# Side-chain swaps in a minibinder against a Haladaptatus DUF7344 protein

A proline in the target's C-terminal loop marked the site, where both helices of an 88-residue minibinder met it. The target was a DUF7344 domain-containing protein from unclassified Haladaptatus, possibly a single domain of it. All structures and effects described here were computed, and none came from a binding measurement.

Target sequence: MSSDFTGVPGANSKNDDVHSDDLDAMMAVLADYRRRYVLYHLRNCETPVEREELADRIIDWDDRTTEHDKPDVLTELHHKHIPKLEEAGIIERDGERVLLDESDVPITSYLDLIRELEPSTSF

Starting binder: HLSKKERKELRKEIKARIKQLKKNIRINKRKKKATKKKLAETEAEYAANPSPFLANLIRLLQDVIAQIEENIAANREKIAELKEMLKQ

In silico complex, binder last:
């Protein structure tokens, strides 16, 4: 059993379907690495954060992307990642900026565990 | 139009970069092995007790493994490029 993740608060197998649905939604959004990079940044900086800054961080942390890719990254953030994170209740919008909403699920504890598994970069 | 001294320093920098990339590959191979073990354990749990939580955890672990594999592949490609530069 992957006890590291099931031992996190809210991962209980009890019949608390309402809390279980929120946890399931959180886990679904964490399955994409660019959404994880957004959340890592939002944890470590003063919020709210501009969308352009999020794109810059993805480019910095993803060895396979360059500044040339930035328009595509911004499009993906605007149309896919930010909407999915907002729908899951993990972030809030403040105009063109976003901030982390930590009210309902233990996202910070999960991000700590996942961070250790992420690839080490050569840069 | 590099001087003899500049060519020697460039070769030293290239060799150091290759060494750094090889170290990064070793670290990521270890992370990949550990994450694949967690994936296998999670898959066994899912088979015994299916749930949306476990299904999404499997997807998360698979995505992490994919990122590790892509990082390793990129580092190997860069090493090959740098080794070609040393042949001049």

Each mutant was built from the best design so far, called the reference, and compared with it. Swaps always refer to the binder.

## 1. L57K

Binder Leu57, in helix 2, lay against target Phe5 and Met27. With lysine there, computed binding dropped sharply. No reliable complex was predicted, probably because a charged group was poorly accommodated on this nonpolar patch.

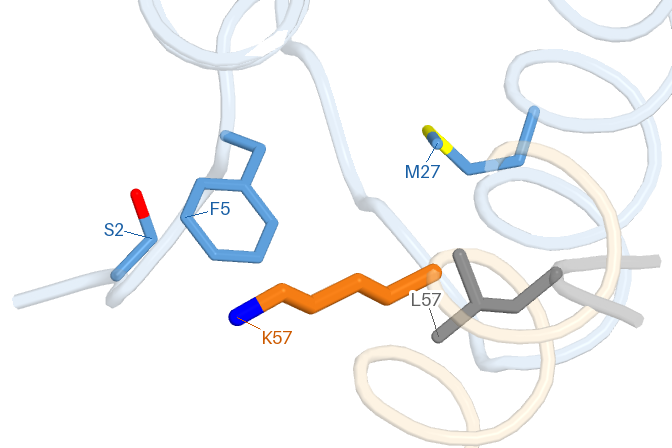
L57K near target Ser2, Phe5 and Met27, with the old side chain gray, the new one orange and target residues blue. Only one of the repeated predictions is pictured each time, with dashes for its possible hydrogen bonds; a bond that most other predictions lack is treated as absent in the text.

## 2. L60I

Leu60, in binder helix 2, touched target Leu30 and Ile114. The mutant outperformed the reference in silico and replaced it. Isoleucine kept both partners and added target Met27, suggesting that its branching suited this hydrophobic surface better. Elsewhere, binder Val64 reached target Glu118, while binder Lys38 left target Leu117.

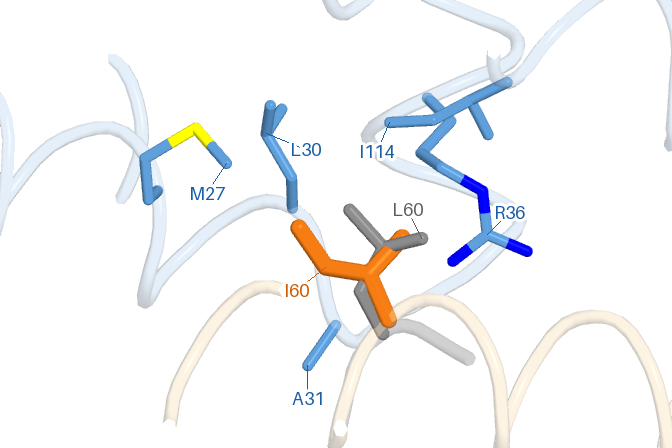
L60I among target Met27, Leu30, Ala31, Arg36 and Ile114.

## 3. K31M

In helix 1, binder Lys31 hydrogen-bonded to the backbone of target Glu118. Methionine was predicted to be very harmful. The binder's placement became uncertain, plausibly because methionine, although similar in length, could not donate that bond.

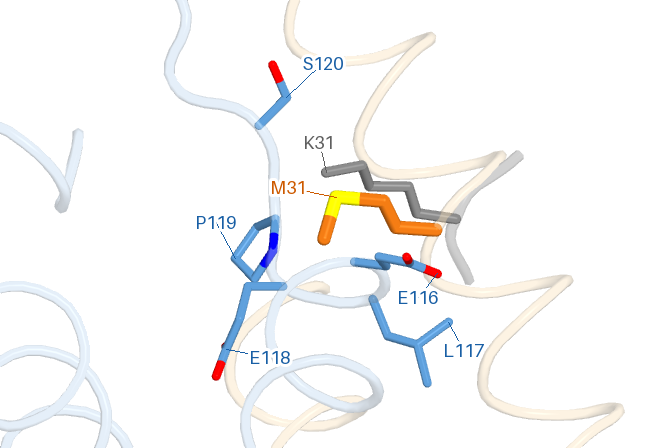
K31M laid onto the reference pose, beside target Glu116 through Ser120.

## 4. P52Q

Binder Pro52, at the start of helix 2, rested against target Asp24. The swap was predicted to be harmless but no help, and was not kept. Glutamine made the same contact, which apparently did not depend on the proline ring.

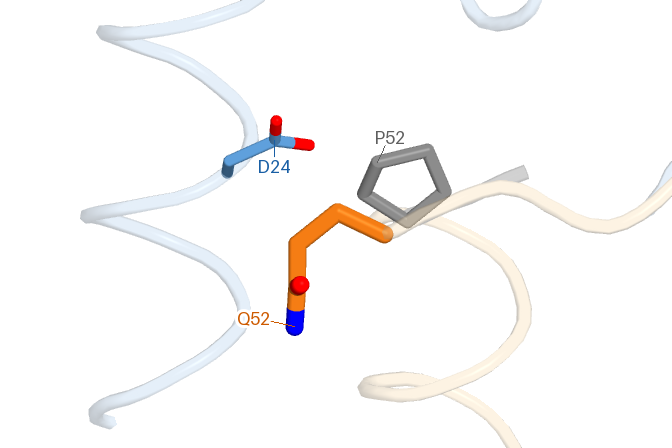
P52Q next to target Asp24.

## 5. N24D

Asn24, in binder helix 1, hydrogen-bonded to the side chain and backbone of target Ser120 and also touched Thr121 and Ser122. This mutant was far inferior by the score. Aspartate only grazed Ser120 and Thr121, and binder Arg17 lost its hold on the target's tail. A new bond from binder Gln67 to target Tyr37 did not compensate. Replacing a hydrogen-bond donor with a negative charge probably loosened the tail.

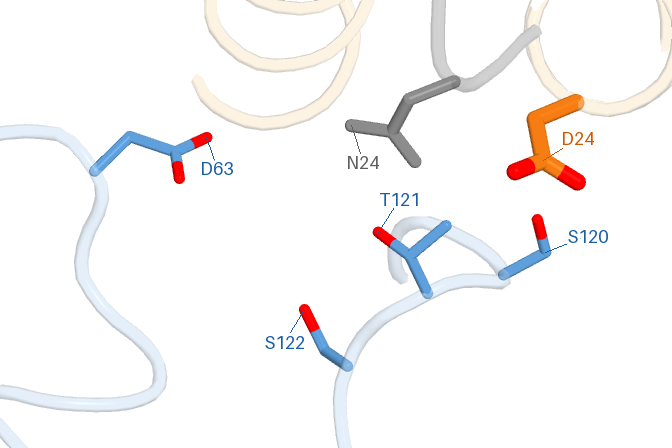
N24D with target Asp63, Ser120, Thr121 and Ser122.

## 6. D63K

The binder's Asp63, in helix 2, formed a salt bridge with target Arg36, hydrogen-bonded to the Tyr33 backbone and touched Ala31. Computed binding fell steeply with lysine, and no dependable pose emerged. The charge reversal likely turned attraction to Arg36 into repulsion and removed an acceptor for the backbone bond.

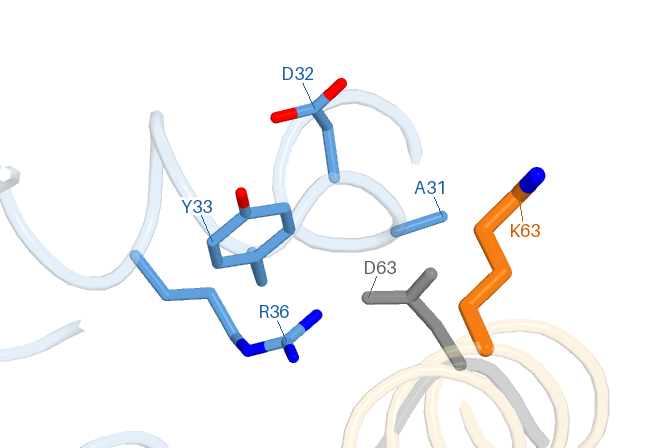
D63K laid onto the reference pose, facing target Ala31, Asp32, Tyr33 and Arg36.

## 7. R17G

Binder Arg17, in helix 1, hydrogen-bonded to target Ser122 and leaned on Phe123. The mutant underperformed in silico. Glycine made no lasting contact with the target. The cost may have reflected both the lost grip on the tail and glycine's weak tendency to form helices.

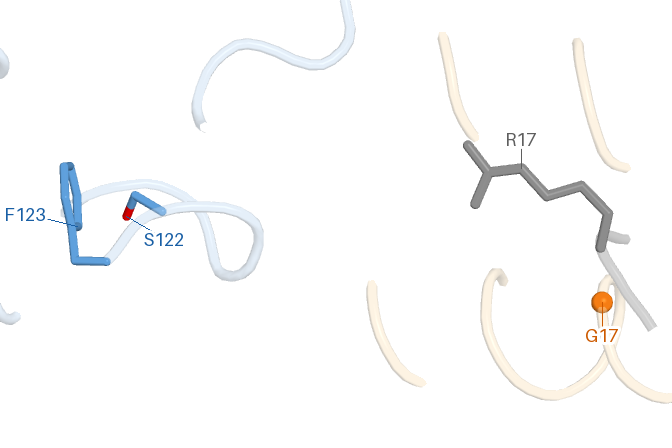
R17G beside target Ser122 and Phe123.

## 8. T35V/D63H

Thr35, in binder helix 1, only brushed target Leu117, while binder Asp63 held target Ala31, Tyr33 and Arg36. Together the swaps were predicted to be strongly harmful, and the complex could not be modelled with confidence. Given the D63K result, losing the carboxylate was the likelier cause, but neither swap was tested alone.

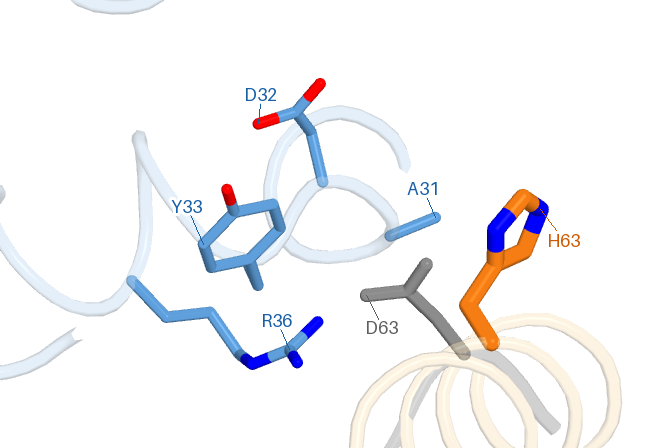
D63H laid onto the reference pose, near target Ala31, Asp32, Tyr33 and Arg36.

## 9. E70D

Glu70, in binder helix 2, made a salt bridge with target Arg64. Computed binding stayed about level, and the reference stood. The shorter aspartate preserved the bridge, presumably because the flexible arginine could adjust.

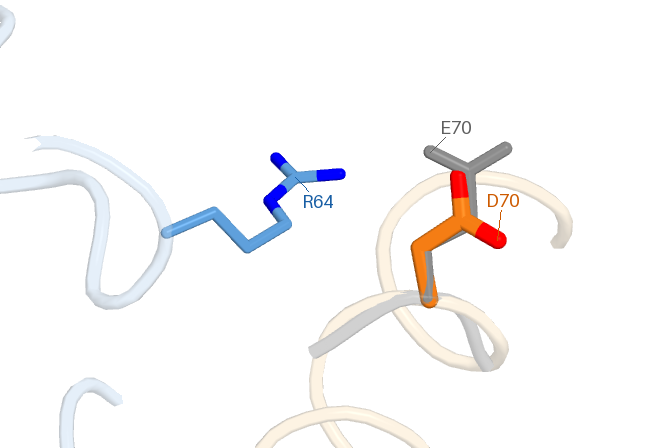
E70D opposite target Arg64.

## 10. L21F/L61Y

Binder Leu21 (helix 1) and Leu61 (helix 2) skimmed target Ser122 and Leu117, respectively. The double mutant was about equal to the reference by the score and was set aside. Each aromatic ring made fuller contact with its partner, and binder Lys38 regained target Leu117. Binder Arg17 and Asn24 lost some contact with the tail, however, which may have offset those gains.

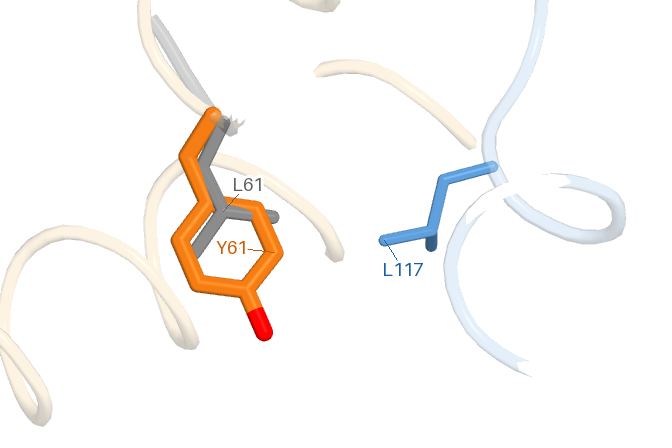
L61Y against target Leu117.

## 11. Q67L/E70D

In helix 2, binder Gln67 touched target Tyr33 and Pro119 and hydrogen-bonded to Arg64, the salt-bridge partner of binder Glu70. The pair underperformed badly in silico, yielding no trustworthy pose. Because E70D alone had been neutral, Q67L was the probable cause: leucine would have placed a group unable to hydrogen-bond among polar target side chains.

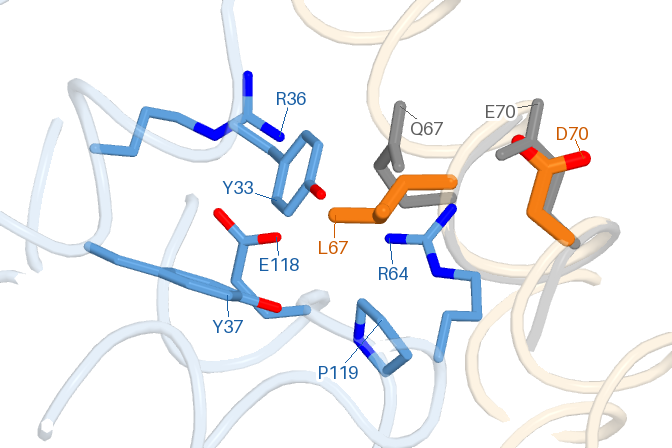
Q67L/E70D laid onto the reference pose, with target Tyr33, Arg36, Tyr37, Arg64, Glu118 and Pro119.

## 12. P52G

This swap removed the ring of binder Pro52, which touched target Asp24. It had essentially no predicted effect and was not adopted. Glycine made only glancing contact with Asp24, implying that this contact contributed little.

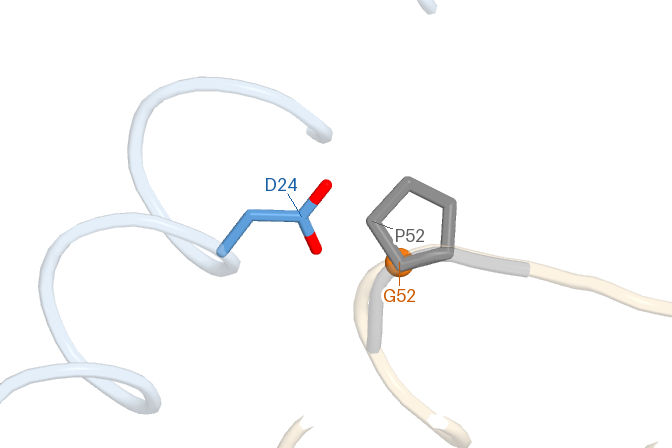
P52G near target Asp24.

## 13. N71M

Binder Asn71, in helix 2, sat against target Pro119. Methionine left computed binding roughly unchanged, so asparagine stayed. The longer side chain kept Pro119 and reached target Asp63. That gain was perhaps balanced by lost contacts between binder Asn24 and target Ser120, and between binder Phe53 and target Asp24.

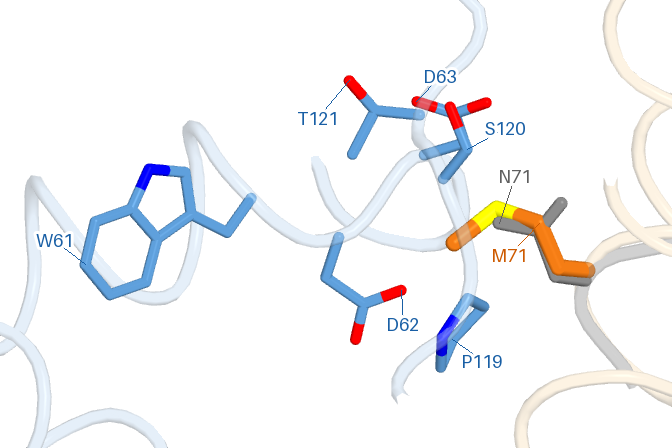
N71M among target Trp61, Asp62, Asp63, Pro119, Ser120 and Thr121.

## 14. N28H

Asn28, in binder helix 1, touched target Pro119 and Ser120 and hydrogen-bonded to the Ser120 backbone. By the score, the mutant was markedly inferior. Histidine bonded instead to target Asp63 and the Pro119 backbone, while binder Arg17 lost target Ser122 and Phe123. The larger ring seemed to have displaced the tail, at a cost its new bonds did not repay.

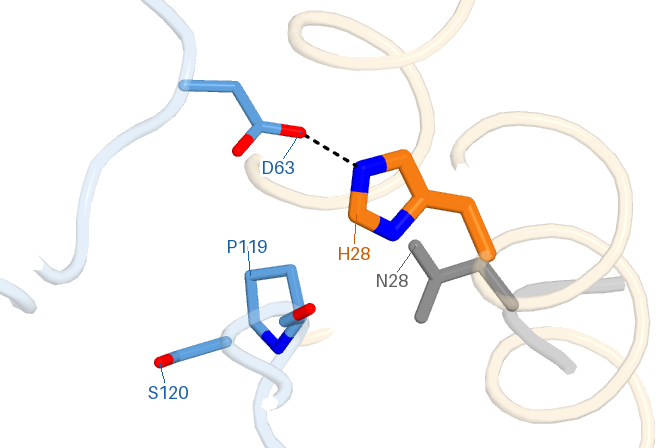
N28H with target Asp63, Pro119 and Ser120.

## 15. Q67N/E70Q

Binder Gln67 contacted target Tyr33, Pro119 and Arg64, and binder Glu70 was salt-bridged to that arginine. Computed binding went up, and this mutant became the reference. Asn67 kept the glutamine's partners and added hydrogen bonds to target Tyr37 and Glu118. Gln70 still touched Arg64, without the salt bridge. The shorter amide at 67 may have fitted this polar pocket better, but the swaps came together and other contacts also shifted, so neither could be credited alone.

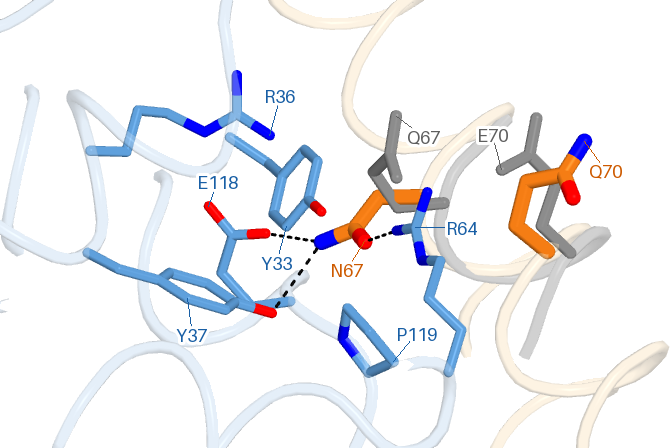
Q67N/E70Q with target Tyr33, Arg36, Tyr37, Arg64, Glu118 and Pro119.

## 16. P52Q

In the new reference, binder Pro52 made only faint contact with target Asp24. Glutamine was again predicted to be harmless, with no benefit, and was not retained. It sat more closely against Asp24, while binder Lys38 slipped off target Leu117. Neither change appeared to matter much.

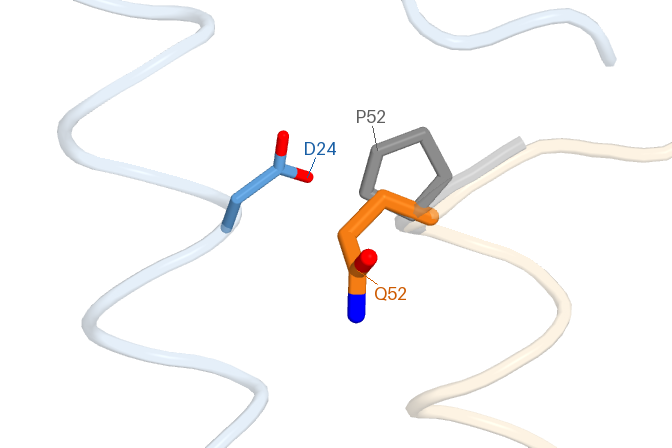
P52Q alongside target Asp24.

## 17. K38A/E45L

In binder helix 1, Lys38 lay against target Leu117 and Glu45 grazed Thr6. A large fall in computed binding followed. Neither new residue held a steady contact, and the binder shifted, losing the contact of its Leu57 with target Phe5 and the bond from its Asn67 to target Arg64. The contacts did not reveal which swap caused the shift, and earlier designs had fared well without the Lys38 contact.

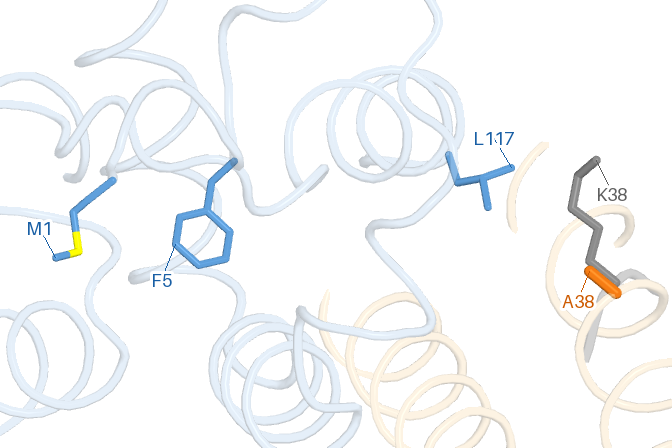
K38A near target Met1, Phe5 and Leu117.

## 18. N75Q

Binder Asn75, in helix 2, hydrogen-bonded to the target's Asp63. The mutant was superior by the score and was carried forward. Glutamine kept that bond, lay more closely against the aspartate and added a bond to the backbone of target Ser120. Its extra methylene apparently let it bridge the two target loops. Binder Ala74 also gained contact with target Asp63.

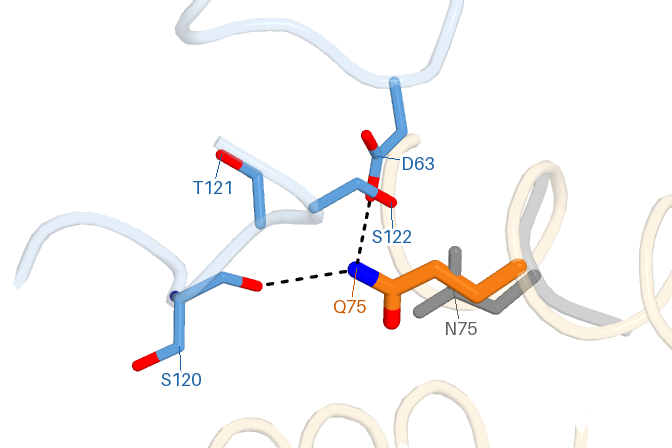
N75Q with target Asp63, Ser120, Thr121 and Ser122.

## 19. P52E

Here glutamate replaced binder Pro52, the neighbor of target Asp24. The mutant performed about as well as the reference in silico and did not displace it. Glu52 kept the contact, and binder Phe53 picked up target Ala11. The adjacent negative charges carried no evident penalty, perhaps because this edge was open to solvent.

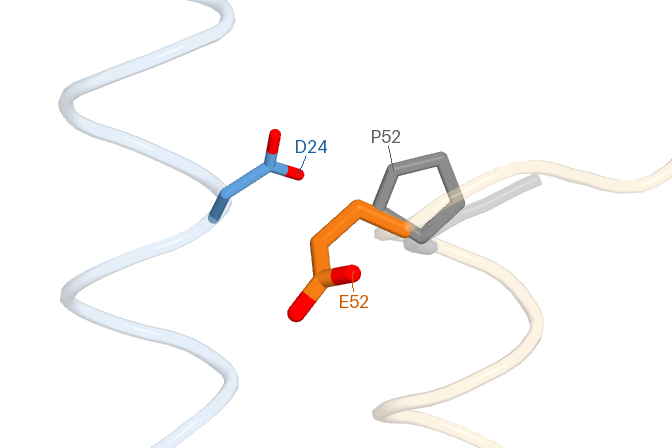
P52E beside target Asp24.

## Final design

The best design was mutant 18, carrying L60I/Q67N/E70Q/N75Q. It was far superior to the starting binder by the score, and its interface was predicted with confidence.

Final binder: HLSKKERKELRKEIKARIKQLKKNIRINKRKKKATKKKLAETEAEYAANPSPFLANLIRILQDVIANIEQNIAAQREKIAELKEMLKQ

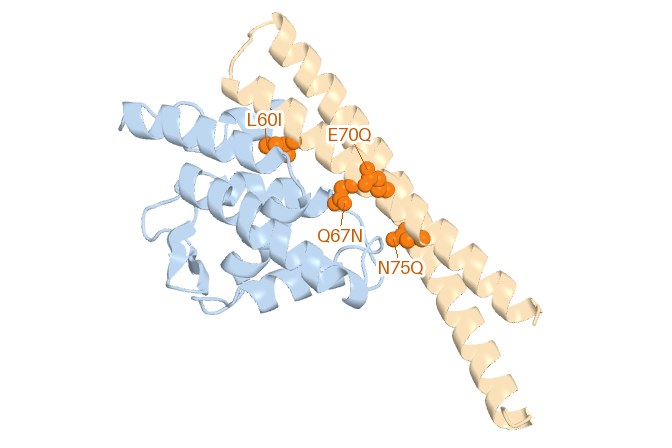
The final complex, with the target pale blue, the binder pale orange and side chains that differ from the start as orange spheres.

## What the predictions favored

On the target's nonpolar patch, the predictions favored hydrophobic side chains: leucine at binder position 57 against target Phe5, and isoleucine at 60 against target Met27, Leu30 and Ile114. Binder Phe53, Val64 and Ile68 added further nonpolar contacts but were never varied. Next to this patch, a carboxylate at binder position 63 was favored for target Arg36 and the Tyr33 backbone.

Around the target's Pro119 loop, hydrogen bonding of the right reach was preferred. Binder Asn24, Asn28 and Lys31 held the stretch from target Glu118 to Thr121, Asn67 linked target Tyr37, Arg64 and Glu118, and Gln75 bridged target Asp63 and Ser120. Arginine was preferred to glycine at binder position 17, although it was not among the final interface contacts. Binder positions 52, 70 and 71 tolerated change.

The predictions argued against lysine at binder position 57, loss of the acid at 63, a negative charge at 24, a bulky ring at 28, nonpolar replacements at 31 and probably 67, and the K38A/E45L pair.